Student: The target is an integrase zinc-binding domain-containing protein from Plakobranchidae: MARQAIVNLPASSTKLQDIIACQKTDPELKEVRNYCSLGWPAFMPQNPLLQLYWDNQRYLTMVDDLLLYNDRIVIPREMRLEMLDKLHESHLGITKCRALAQTSIWWPNITSHIEEM

The starting design is a 71-residue minibinder: SIKERLESLKEKYKGNFEDFWFPALKEGFKGDKEKRKKVMKDFDKYLLENPNASVEEIMDKLIELIVKAAQ

Predicted starting complex, target first:
């Protein structure tokens, strides 16, 4: 059974819809969403920002209009800094913040970004 | 200067935008959430309008936007 990607989401269903809307307008994620739905290109994309997603294509899926990395929600670039700020402001210990992020959300290099905050 | 520090980061992470953008924003806007939001919105607009930009052009654009906002 796949892990429930939504179980640890720190926001309401309204927040989830905001994430979906931002995924659709994010310059890379709109293309990644299309690749998941229609098929990935056989060769690495020319756009250098899409290459990291192409490398990870086996972990990327669409479920109920939401782009996931395994069971983790892919966060659009526009929301990443806000989400890091909210995790930092929660006053959870670093171990809890890391665990929450590692089980619920994803973006390229997220682990290093959490550790640098 | 902030531009010189950003150019140094660009050279350090040459060719790797995903390692570059987070340190670059921290260098420019530690603590100023509204400026970071505006820079990222303008940057996303640039990416949508320039899908074939090279990684060097993309990095240069982010530096330009950070420098402008920092004034």
């Amino acid at each position: 059974m796949a892990r429930q990607a939504i179980v640890n989401l720190p926001a309401s269903s309204t927040k989830l819809q905001d994430i979906i809307a931002c995924q659709k307008t994010d310059p890379e994620l709109k293309e990644v969403r299309n690749y998941c739905s229609l098929g990935w290109p056989a060769f690495m994309p020319q756009n250098p920002l899409l290459q990291l997603y192409w490398d990870n294509q086996r972990y990327l899926t669409m479920v109920d209009d939401l782009l996931l990395y395994n069971d983790r929600i892919v966060i659009p670039r526009e929301m990443r800094l806000e989400m890091l700020d909210k995790l930092h402001e929660s006053h959870l210990g670093i171990t809890k913040c890391r665990a929450l992020a590692q089980t619920s959300i994803w973006w390229p290099n997220i682990t290093s970004h959490i550790e640098e905050m | 200067s902030i531009k010189e520090r950003l150019e140094s980061l660009k050279e350090k992470y040459k060719g790797n935008f995903e390692d570059f953008w987070f340190p670059a924003l921290k260098e420019g806007f530690k603590g100023d959430k509204e400026k970071r939001k505006k820079v990222m919105k303008d940057f996303d607009k640039y990416l949508l309008e320039n899908p074939n930009a090279s990684v060097e052009e993309i990095m240069d654009k982010l530096i330009e936007l950070i420098v402008k906002a920092a004034q």

Where do they meet?

Tutor: Mainly along binder helices 2 and 3. The target offers nonpolar residues such as Pro27, Leu49, Leu81 and Leu84, among charged ones including Lys30, Arg77, Glu78, Arg80 and Glu116. All structures and binding effects here are computed rather than measured, and may be mistaken.

Student: Are F22M, N52F and I58E together tolerated without loss of affinity?

Tutor: No, predicted affinity falls sharply, and the mutant has no reliable pose. In the parent sequence, Phe22 rests against target Leu81, Leu84, His113 and Glu116, Ile58 meets target Leu49, and Asn52 makes no lasting contact. Disturbing two hydrophobic contacts may explain it.

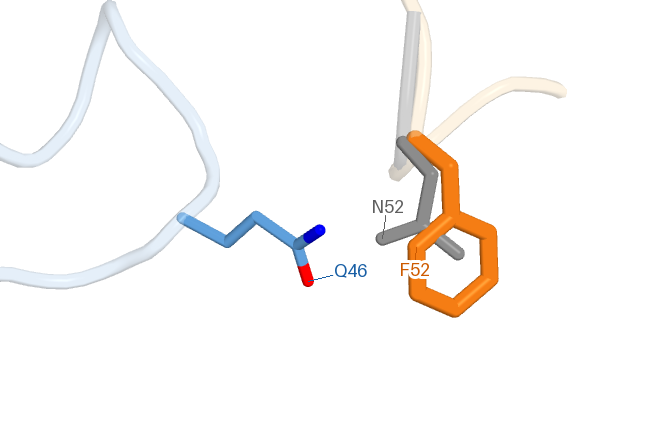
N52F near target Gln46, overlaid on the parent's pose, with the old side chain gray, the new one orange and target residues blue. Here and below, any dashes link polar atoms that lie close in one sampled model; a bond that most other predictions lack is treated as absent in the text.

Student: Should I expect P51K to leave binding intact, or change it?

Tutor: Leave it intact, by prediction. This loop proline only grazes target Asn47. Lysine forms a salt bridge with target Glu31, but binder Leu48 loses target Lys30, perhaps offsetting it. Pro51 stays.

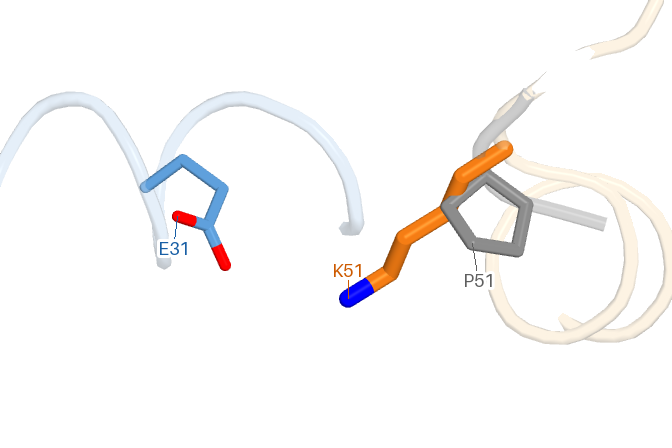
P51K with target Glu31.

Student: Would the mutant with E18I, K33E and D44E hurt the binder's grip?

Tutor: Yes, modelled binding weakens greatly, with no convincing pose. Glu18 originally touches target Pro108, while Lys33 and Asp44 pair with target Glu89 and Arg77. Reversing Lys33's charge could create repulsion, though no single mutation can be blamed.

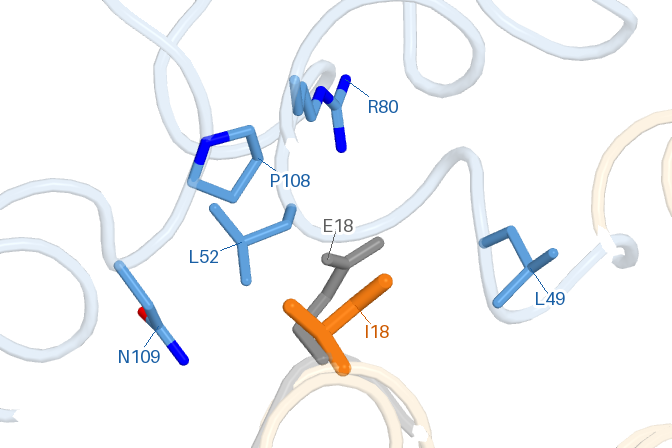
E18I overlaid on the parent's pose, near target Arg80, Pro108 and Asn109.

Student: Is D44N tolerated?

Tutor: Yes, and predicted affinity even improves. Asp44, in helix 3, pairs with target Arg77 but sits close to the target's acidic Asp26 and Glu78. Neutral asparagine keeps the contact with target Pro27 and hydrogen-bonds to Glu78, probably relieving repulsion, while binder Glu18 takes up Arg77. This becomes the parent sequence.

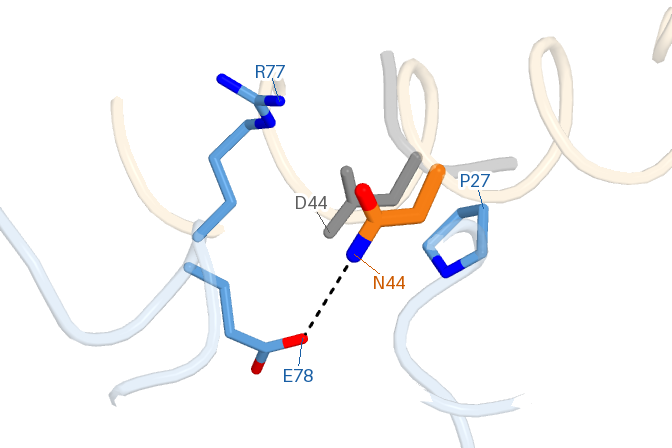
D44N with target Pro27, Arg77 and Glu78.

Student: Should I expect E18D, D19F and L47R to change binding?

Tutor: Yes, for the worse in the model. Asp18 keeps the salt bridge to target Arg77 but loses Arg80. Phe19 replaces a hydrogen bond to target Asn109 with packing, and Arg47 trades target Leu49 for a salt bridge to Glu28. Binder Phe22, Leu25 and Lys26 also lose contacts, suggesting that helix 2 sits less well.

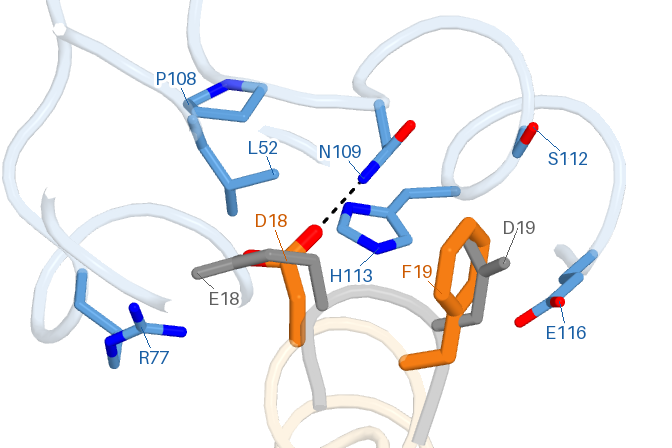
E18D and D19F near target Arg77, Asn109 and Ser112.

Student: Would V55D hurt the grip?

Tutor: Yes, it is expected to weaken binding. Both side chains touch target Pro48 from helix 4, but a charge is probably a poorer partner for that nonpolar ring.

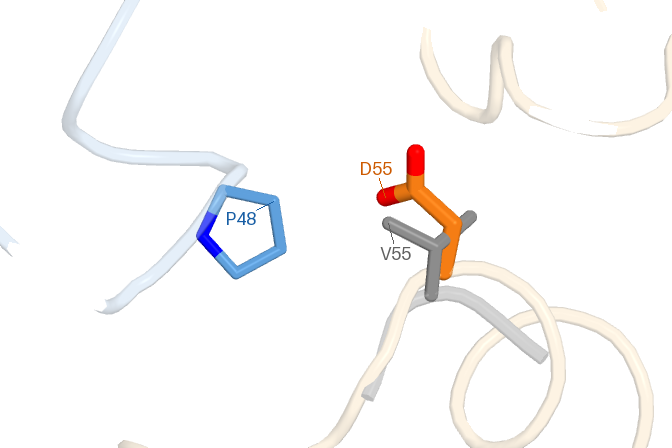
V55D with target Pro48.

Student: Is E18D tolerated alone?

Tutor: No, predicted affinity drops. From helix 2, Glu18 reaches both target Arg77 and Arg80. Aspartate, one carbon shorter, keeps Arg77 but loses Arg80 and Pro108, so reach appears to matter.

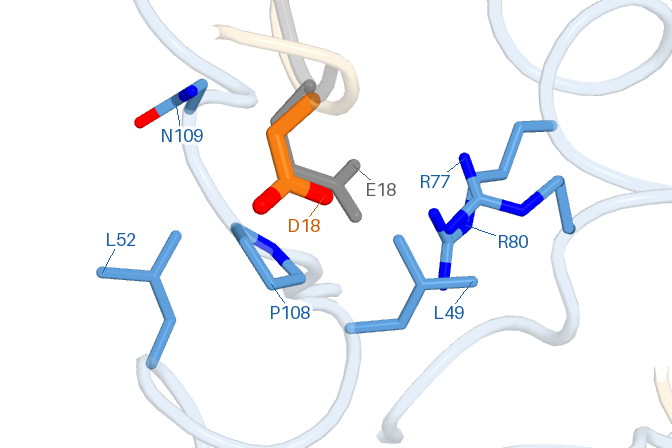
E18D with target Arg77, Arg80 and Pro108.

Student: Should I expect L25Y, N44F and L47W to leave binding intact?

Tutor: No, the prediction is far worse, without a dependable pose. In the parent, Leu25 meets target Leu81, Asn44 bonds to target Glu78, and Leu47 lies against target Pro27 and Leu49. Three bulky rings may crowd these positions.

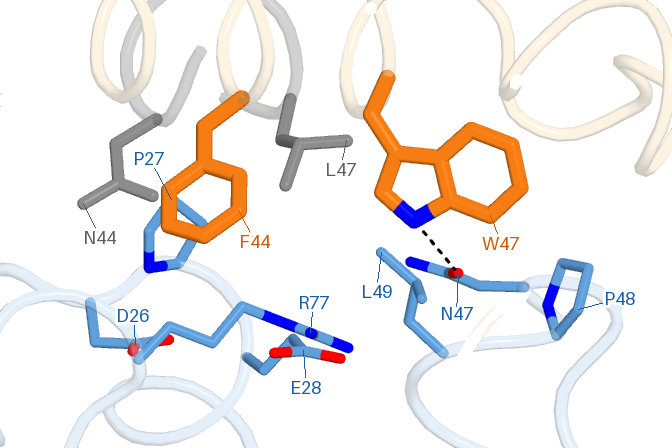
L47W and N44F overlaid on the parent's pose, near target Pro27, Leu49 and Arg77.

Student: Would E18N hurt the grip?

Tutor: Yes, computed binding weakens. Asparagine keeps target Pro108 and the backbone hydrogen bond to His113, but loses Leu52 and both arginine salt bridges, apparently gaining nothing in return.

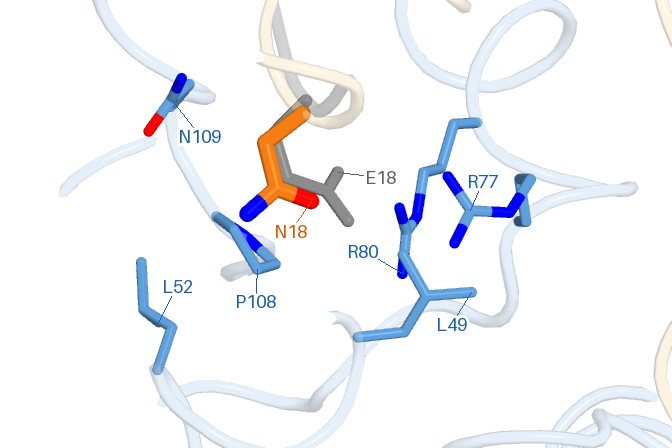
E18N with target Arg77, Arg80 and Pro108.

Student: Are E18H, F22Y and L47N tolerated?

Tutor: Yes, with predicted affinity about unchanged. His18 gives up the salt bridges but hydrogen-bonds to the backbone of target Leu49 and packs more broadly. Tyr22 keeps phenylalanine's contacts and adds target Met117, while Asn47 loses Leu49. Gains and losses may cancel, and the parent sequence stays.

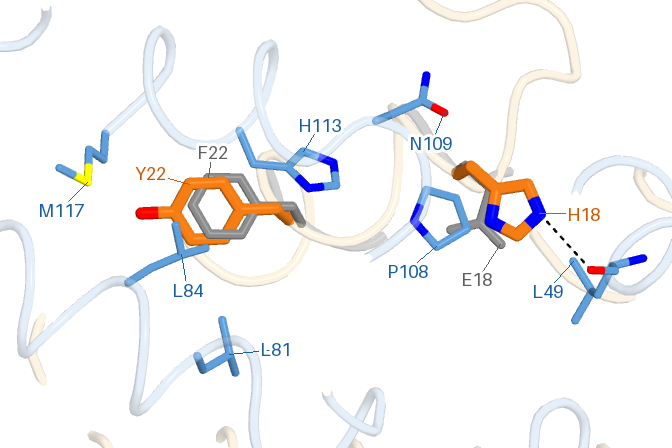
E18H and F22Y near target Leu49, Leu81, His113 and Met117.

Student: Should I expect N16M, K26I and M40F to change binding?

Tutor: Yes, much for the worse by prediction, with no credible pose. Asn16 only brushes target Asn109, but Lys26 bonds to the backbone of target Glu116, which isoleucine's side chain cannot do. Met40 lies against target Arg77 and Glu78, where a rigid ring might fit poorly.

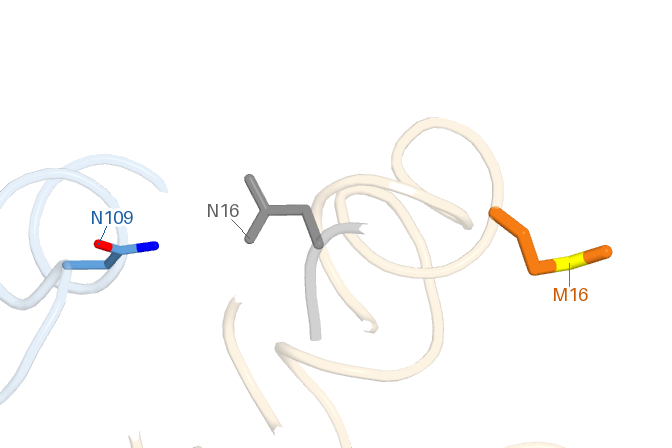
N16M overlaid on the parent's pose, near target Asn109.

Student: Would L48D hurt the grip?

Tutor: No, it is predicted to improve it. Binder Leu48, in helix 3, touches target Pro27. Aspartate keeps that contact and adds a salt bridge with target Lys30, the likely source of the gain. It joins the parent sequence.

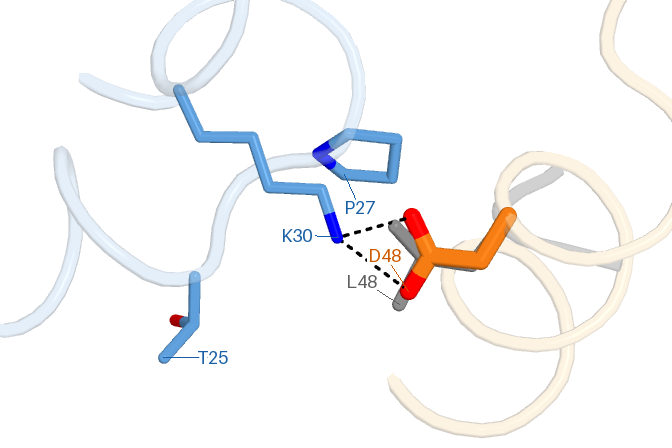
L48D with target Pro27 and Lys30.

Student: Is P23S tolerated?

Tutor: Yes, and modelled affinity rises, so it is kept. Both residues only skim target Glu116 here. Removing proline may let helix 2 settle: binder Glu18 gains contact with target Asn109 and binder Asp19 bonds to target Ser112, although binder Trp21 loses target His113.

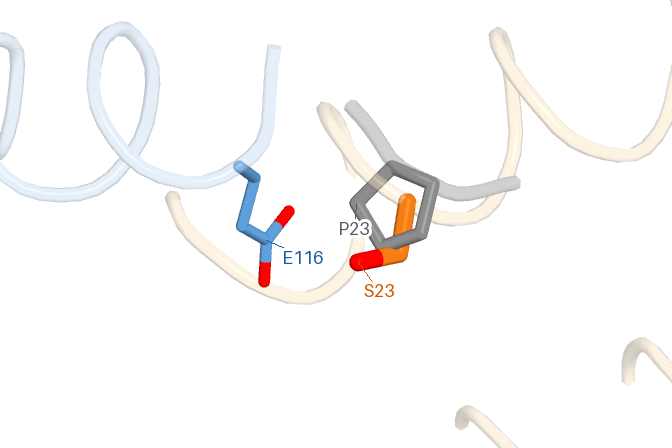
P23S with target Glu116.

Student: Should I expect R5E, L25M and M59Q to change binding?

Tutor: Yes, for the better in the model, and all three carry forward. Met25 meets target Leu81 just as leucine does, and positions 5 and 59 make no lasting target contact before or after. The contacts don't explain this gain.

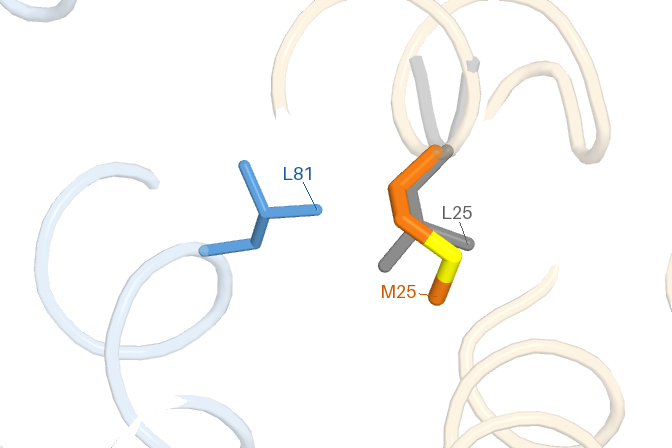
L25M with target Leu81.

Student: Would D19E, F22E and M40K hurt the grip?

Tutor: Yes, predicted binding weakens severely, leaving no reliable pose. In the parent, Asp19 hydrogen-bonds to target Asn109, Ser112 and His113. Glu22 would put a charge against target Leu81 and Leu84, and Lys40 would face target Arg77. Any of these changes could contribute.

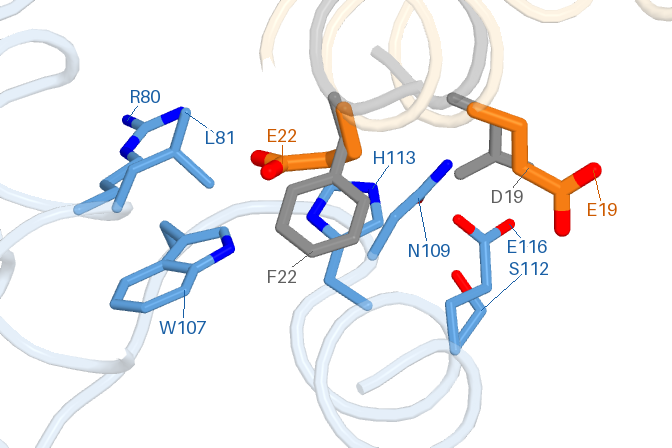
F22E and D19E overlaid on the parent's pose, near target Leu81, Asn109 and His113.

Student: Is E18R tolerated?

Tutor: No, the predicted loss is large, and no trustworthy pose emerges. Glu18 pairs with target Arg77 and Arg80, so a positive charge there probably turns attraction into repulsion.

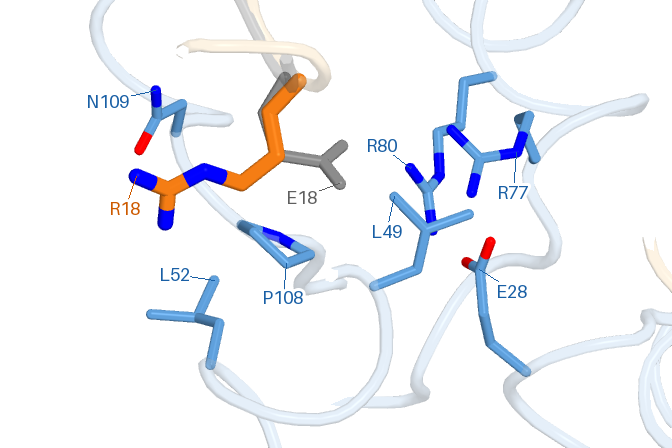
E18R overlaid on the parent's pose, near target Arg77 and Arg80.

Student: Which design is best overall?

Tutor: The one combining R5E, P23S, L25M, D44N, L48D and M59Q, which has a confident modelled interface and is predicted to bind far better than the start: SIKEELESLKEKYKGNFEDFWFSAMKEGFKGDKEKRKKVMKDFNKYLDENPNASVEEIQDKLIELIVKAAQ

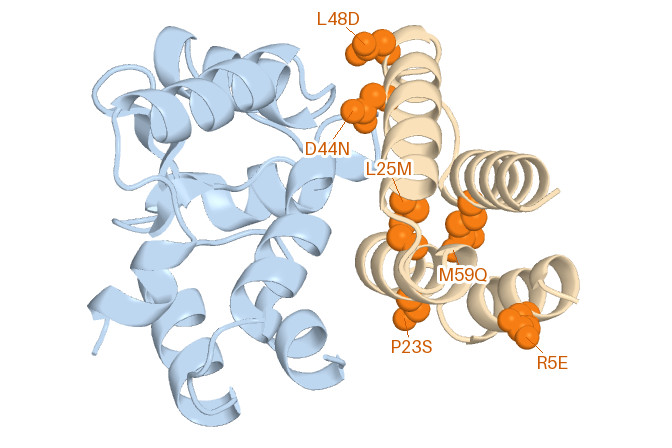
The final complex, target pale blue and binder pale orange, with side chains that differ from the start as orange spheres.

Student: What does this target want from a binder?

Tutor: On helix 2, the predictions favor glutamate at 18, reaching target Arg77 and Arg80, and an aromatic ring at 22 against target Leu81 and Leu84. Serine beats proline at 23, and bonds to target Glu116 in the final model. On helix 3, they favor neutral asparagine at 44 beside target Glu78 and aspartate at 48 facing target Lys30. The best design also keeps Asp19's hydrogen bonds and nonpolar side chains at 25, 40, 47, 55 and 58, though most of these are never changed alone.

The predictions disfavor aspartate, asparagine and especially arginine at 18, and aspartate at 55. With less certainty, since the evidence comes from combined mutations, they also argue against charges at 22 and 58, and against bulky rings at 25, 44 and 47 together.